Client: Which surface of the target does the binder cover?

Consultant: A patch made mostly of loops, with several aspartates and glutamines and a histidine, on a DUF3828 domain-containing protein from Acinetobacter. The binder is a 92-residue helical miniprotein.

Client: The target sequence is: MKKYLGLFLLLSSTHASAQTMYCVQTSRDLISELYRDYPVQSTKDLAGASRQVLRQYFDSHLVQLLLREQKCAAKVHGQCNLDFNILSNSQDVADDVAIRVLAANEHQAKLKVGEQILNFKMRMENNCMRIQDIEYQEIGRLKQILSRK

The starting binder is: MLKNLEGLSKEERKYEIRKAFIENQKDLIKEVRKHSSKFDKELDKIEKSVNEQKKFNKAQYKNKKLRGKKRYYVYVYVKIIKELAKLLEKAQ

How should I read the comparisons?

Consultant: Each mutant is compared with the template, the best design so far, and mutations are always in the binder. Every structure, gain, loss and neutral effect is a computed estimate, not a measurement.

Client: What does p.Tyr75Gln do? The tyrosine, in helix 3, rests against target Asp45.

Consultant: The calculation favors it, and it becomes the template. Gln75 keeps the Asp45 contact, so a smaller, neutral polar side chain may suit this acidic spot better than an aromatic ring.

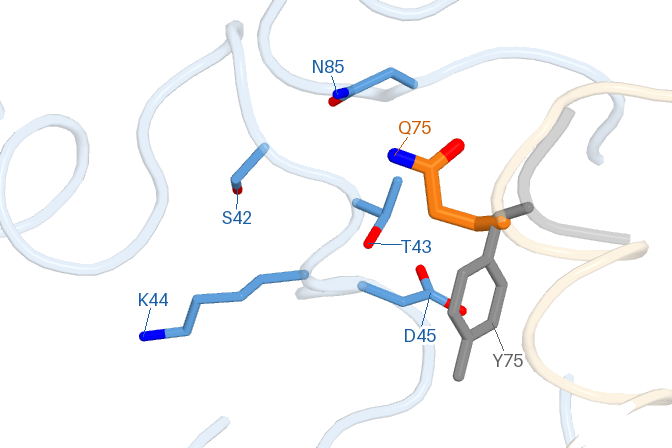
Close-up of p.Tyr75Gln, with the old side chain gray, the new one orange and target residues, including Asp45 and Asn85, blue. These views use one predicted model apiece and draw its polar contacts as dashes; the discussion ignores those that don't recur across predictions.

Client: And p.Tyr73Leu? This tyrosine, in the loop before helix 3, lies against target Leu82, Asp83, Phe84 and Gln91.

Consultant: It ranks lower. The binder shifts: Leu73 loses Leu82 and makes a backbone hydrogen bond to target Gln79, while binder Val74 reaches target Thr43. A purely hydrophobic side chain may be a poor match for this partly polar site.

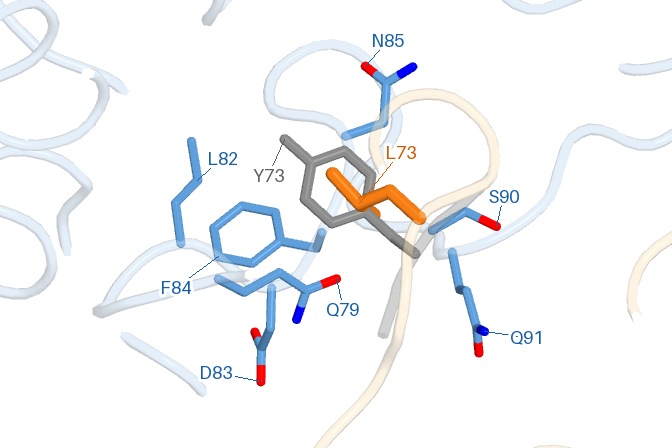
The p.Tyr73Leu site, with target Gln79, Leu82, Asp83, Phe84 and Gln91.

Client: What about p.Tyr72Ile/p.Gln75Glu/p.Ile80Met? The old residues touch target Gln79, Asp45 and His77, respectively.

Consultant: The predicted effect is negative. Those contacts persist, and Glu75 adds a hydrogen bond to target Asn85. Placing a carboxylate beside Asp45 could cost more than that bond returns, although the other mutations may contribute.

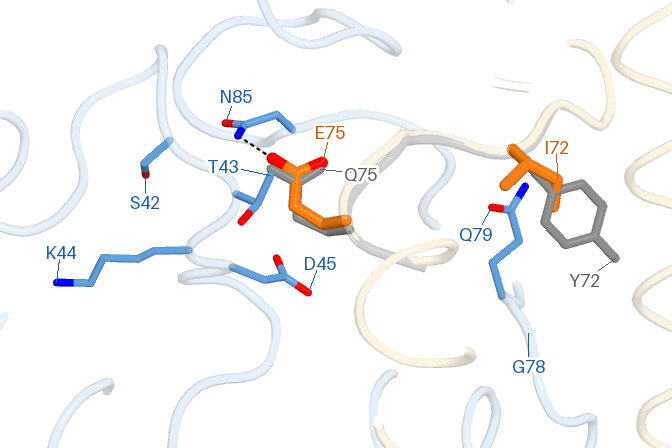
The mutations p.Tyr72Ile/p.Gln75Glu, with target Asp45, Gln79 and Asn85.

Client: Consider p.Tyr72Asp/p.Val74Phe. Tyr72 touches target Gln79, while Val74, at the start of helix 3, hydrogen-bonds backbone to backbone with target Gln91 and nestles against target Asp92 and Val93.

Consultant: This mutant is strongly disfavored, and no reliable binding arrangement emerges. Phenylalanine may be too bulky, or aspartate unwelcome near an acidic surface; the effects cannot be separated.

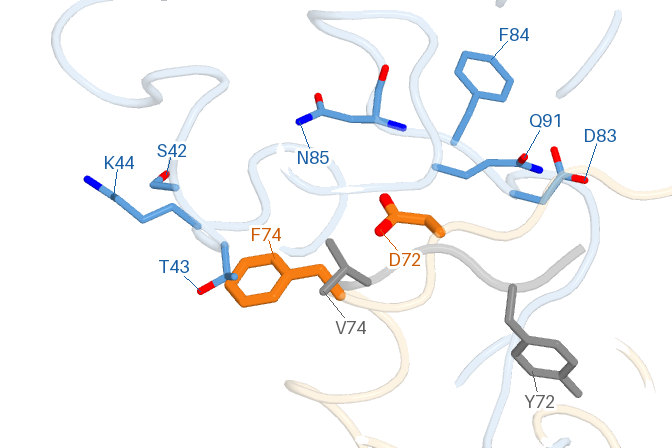
The p.Tyr72Asp/p.Val74Phe mutant laid onto the template's pose, with target Thr43, Asp83, Phe84 and Gln91.

Client: How does p.Glu42His/p.Lys70Asp/p.Val74Arg fare? Besides that valine, it replaces a helix 2 glutamate touching target His77 and a loop lysine hydrogen-bonded to the backbone of target Gln79.

Consultant: It ranks far lower, with the binder's placement uncertain. Crowding at position 74 is again plausible, but so is harm from reversing the charge at 70 or altering the contact with His77.

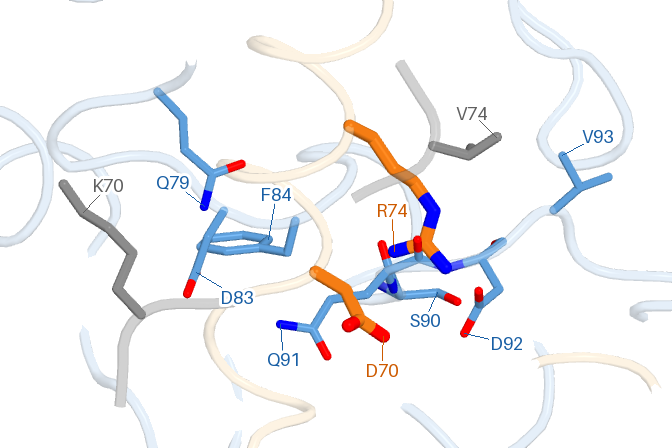
The mutations p.Lys70Asp/p.Val74Arg overlaid on the template's pose, with target Gln79, Asp83, Gln91 and Asp92.

Client: What happens with p.Ser49Leu? This helix 2 serine touches target His77 and hydrogen-bonds to its backbone.

Consultant: It is expected to reduce affinity sharply, and the complex cannot be modelled with confidence. Leucine removes the hydroxyl and adds bulk, probably where the two chains need to approach closely.

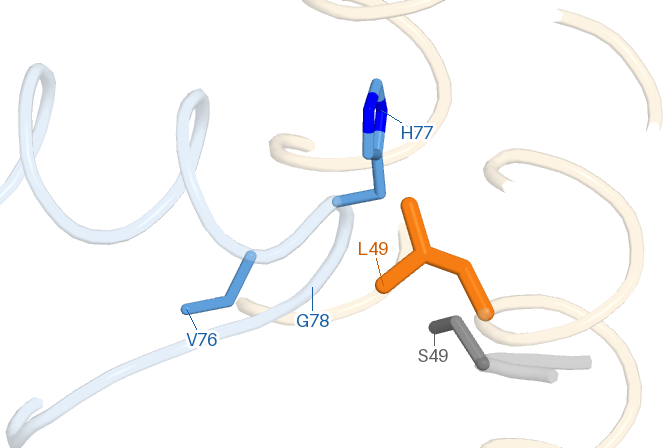
The p.Ser49Leu mutant placed in the template's pose, beside target Val76, His77 and Gly78.

Client: And p.Lys69Met, at a loop lysine that only grazes target Asp83?

Consultant: The calculation strongly disfavors it and gives no dependable pose. So faint a contact does not explain the loss, though the positive charge might attract the acidic surface from a distance.

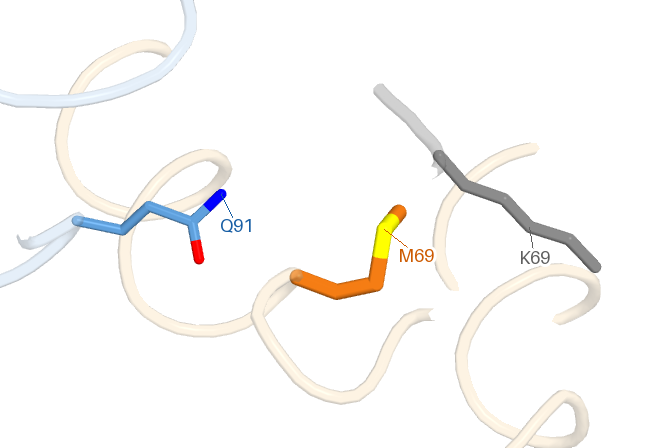
The p.Lys69Met mutant superimposed on the template's pose, with target Gln91.

Client: What of p.Ile46Asn? The isoleucine sits in helix 2, against target His77.

Consultant: The predicted effect is strongly negative, and the binding mode is unresolved. Asparagine is polar and a poorer helix former, so it may remove a hydrophobic support for the histidine or weaken the helix itself.

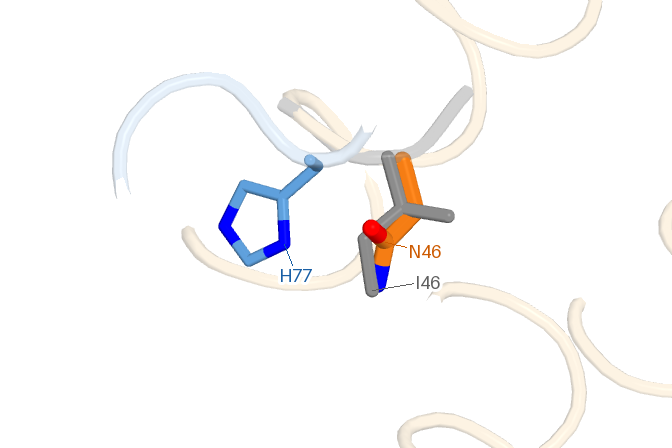
The p.Ile46Asn mutant set in the template's pose, next to target His77.

Client: How about p.Tyr73Asn, replacing the tyrosine that meets target Leu82, Asp83, Phe84 and Gln91?

Consultant: This ranks higher and becomes the template, with Gln75 retained. Asn73 touches just Asp83 and Phe84. Binder Ser49 gains a hydrogen bond to the backbone of target Val76, binder Gln53 bonds to target Gln79, and binder Arg71 settles against Asp83, although binder Lys14 and Tyr72 lose packing contacts. Given the leucine result, a compact polar residue seems to seat this loop better.

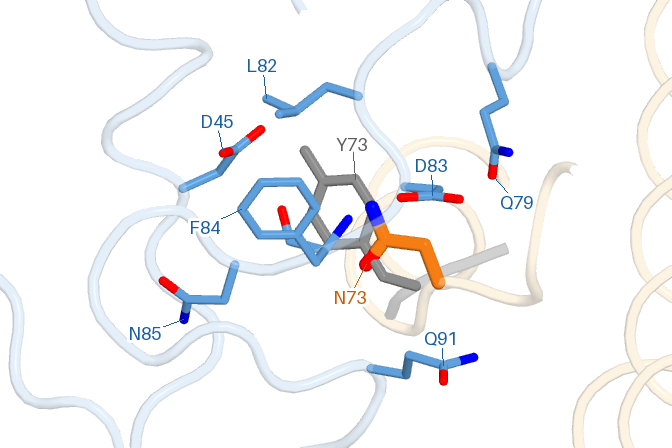
The p.Tyr73Asn site, with target Gln79, Asp83, Phe84 and Gln91.

Client: What does p.Gln75Lys give? The glutamine now lies against target Asp45 and Asn85.

Consultant: It is disfavored by the calculation. Lys75 forms a salt bridge with Asp45 but leaves Asn85; binder Asn73 also loses target Phe84, and binder Ser49 its bond to target Val76. The charge pair apparently fails to repay the disturbed fit.

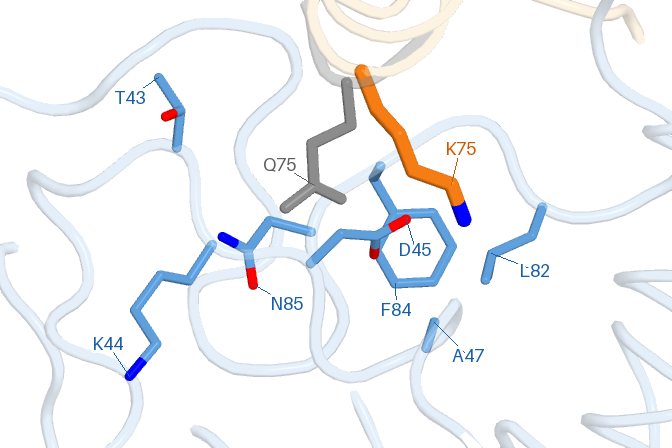
The p.Gln75Lys site, with target Asp45, Phe84 and Asn85.

Client: And p.Ser49Asp? In this template, the serine hydrogen-bonds to the backbones of target Val76 and His77.

Consultant: That mutant ranks far lower, without a trustworthy pose. Aspartate normally cannot donate a side-chain hydrogen bond, and its charge is costly to bury. Together with leucine, it suggests a need for a small, neutral hydrogen-bonding residue.

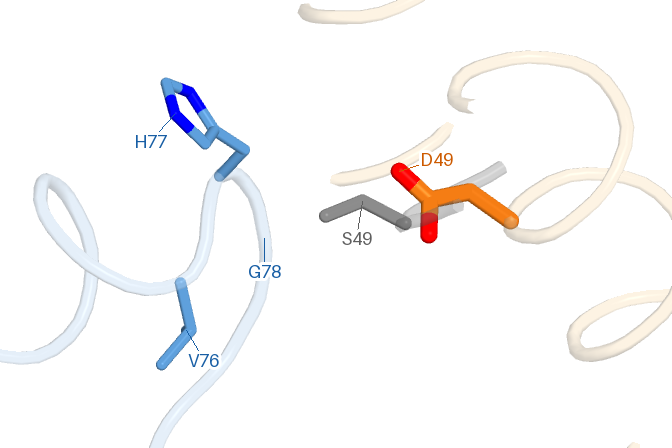
The p.Ser49Asp mutant laid onto the template's pose, beside target Val76, His77 and Gly78.

Client: What about p.Val74Ile? The valine contacts target Gln91, Asp92 and Val93, with its backbone bonded to Gln91.

Consultant: Affinity is expected to fall. Ile74 keeps the backbone bond but loses Val93. Binder Lys14, Arg18 and Tyr72 gain contacts, yet binder Arg71 loses its salt bridge to target Asp83, and binder Ser49 and Gln53 give up hydrogen bonds. Even one extra carbon may be enough to unsettle the surrounding interface.

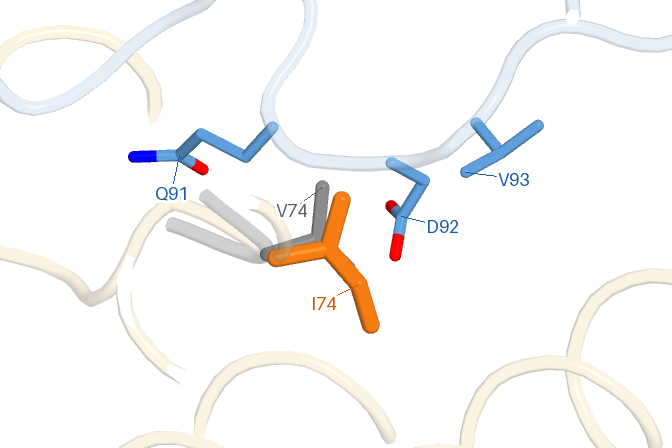
The p.Val74Ile site, with target Gln91, Asp92 and Val93.

Client: How does p.Val78Leu compare? This helix 3 valine leans on target Thr43.

Consultant: The predicted effect is about neutral, so the template stays. Leu78 also touches Thr43, while binder Asn73 trades contact with target Phe84 for a hydrogen bond to the backbone of target Leu82. Position 78 seems to have room to spare.

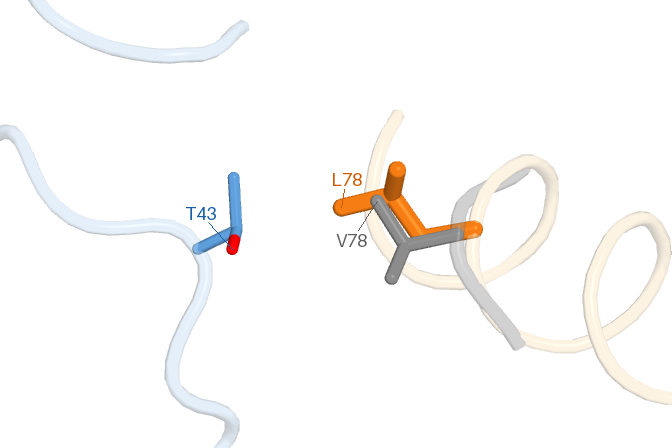
The p.Val78Leu site, with target Thr43.

Client: Consider p.Arg67Pro/p.Asn73Glu/p.Val76Leu. Loop residue Arg67 has no lasting target contact, Asn73 touches target Asp83 and Phe84, and binder Val76 lies against target Gly78 and Gln79.

Consultant: It is heavily disfavored, and no convincing complex results. Proline could distort the loop, glutamate could repel Asp83, and leucine could crowd the target's backbone. None can be singled out.

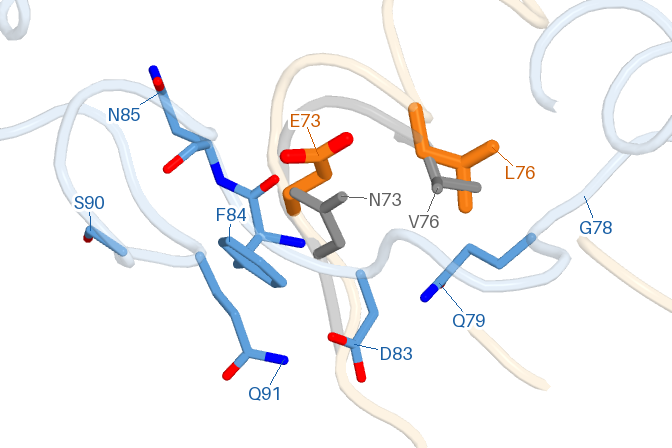
The mutations p.Asn73Glu/p.Val76Leu overlaid on the template's pose, with target Gly78, Gln79, Asp83 and Phe84.

Client: And p.Arg67Ser/p.Tyr72Met? Arg67 still lacks a regular partner on the target, and Tyr72 bonds through its backbone to target Gln91.

Consultant: The predicted effect is positive, and both mutations enter the template. Ser67 has no regular partner either, and Met72 keeps the backbone bond. In binder helix 1, Lys14 gains a salt bridge to target Asp92 and Arg18 bonds to the backbone of Gln91, while helix 2 loses some contacts with target Val76, His77 and Gln79. The unchanged contacts at the mutated positions do not explain the gain.

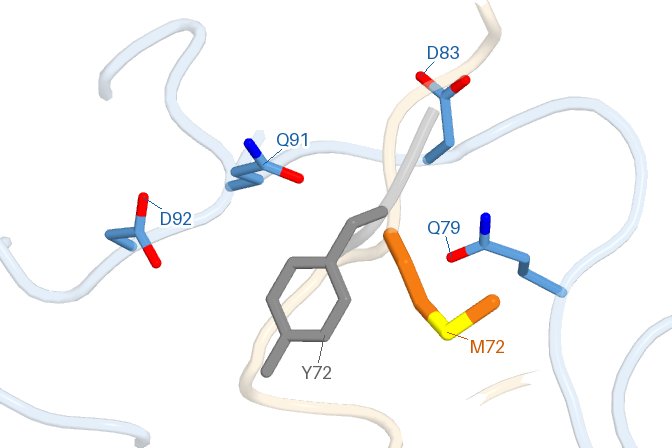
The p.Tyr72Met site, with target Gln79, Asp83, Gln91 and Asp92.

Client: What happens with p.Lys58Glu/p.Tyr77Val/p.Lys79Arg? Lys58 in helix 2 and Tyr77 in helix 3 make no consistent target contact, and Lys79 only brushes target Asp45 and Gly48.

Consultant: It is expected to enhance affinity and becomes the template. Arg79 forms a salt bridge with Asp45, while Glu58 and Val77 remain without stable target contacts. Binder Lys45, Met72 and Val74 gain packing against target His77, Gln79 and Thr43, respectively, though helix 1 loses its new bonds and binder Ser49 its packing on His77. Arginine's longer reach may help, but its contribution is not isolated.

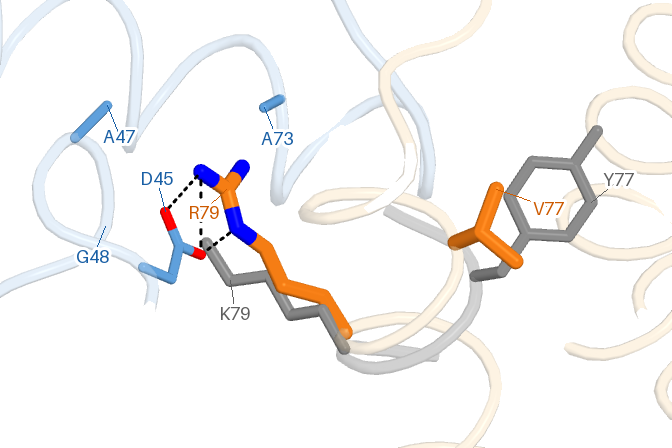
The mutations p.Tyr77Val/p.Lys79Arg, with target Asp45, Ala47, Gly48 and Ala73.

Client: Which design is best overall?

Consultant: That last template, which ranks far higher than the start and has a confidently predicted interface. It carries p.Lys58Glu/p.Arg67Ser/p.Tyr72Met/p.Tyr73Asn/p.Tyr75Gln/p.Tyr77Val/p.Lys79Arg.

Its sequence is: MLKNLEGLSKEERKYEIRKAFIENQKDLIKEVRKHSSKFDKELDKIEKSVNEQKKFNEAQYKNKKLSGKKRMNVQVVVRIIKELAKLLEKAQ

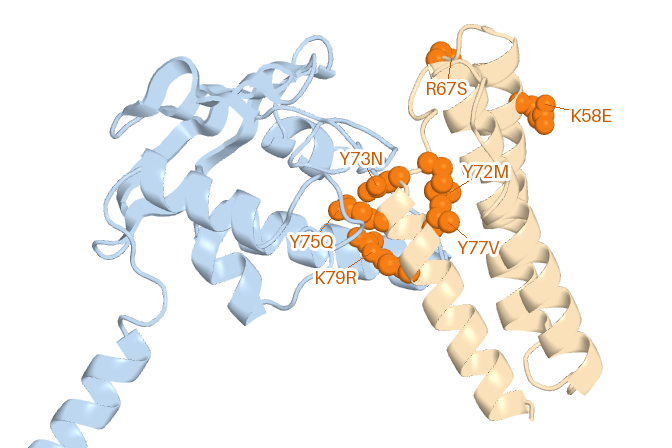
The whole final complex, with the target pale blue, the binder pale orange and side chains that differ from the start as orange spheres.

Client: So what does this target want from a binder?

Consultant: The predictions favor an interface centered on binder residues 71 to 76. Arg71 pairs with target Asp83, and a compact Val74 bonds backbone to backbone with target Gln91. Neutral amides are preferred at 73, beside target Asp83 and Phe84, and at 75, beside target Asp45 and Asn85. Around target His77, the calculation favors hydrophobic Ile46 and small, hydrogen-bonding Ser49 on the binder. It also supports keeping binder Lys69. Binder Arg18 and Arg79 pair with target Asp92 and Asp45, though Arg18 is never varied and Arg79, like Met72, is favored only in combination.

The predictions argue against extra bulk at binder position 74, bulk or negative charge at 49, asparagine at 46 and leucine at 73. At 75 they disfavor lysine despite its salt bridge, and possibly glutamate too.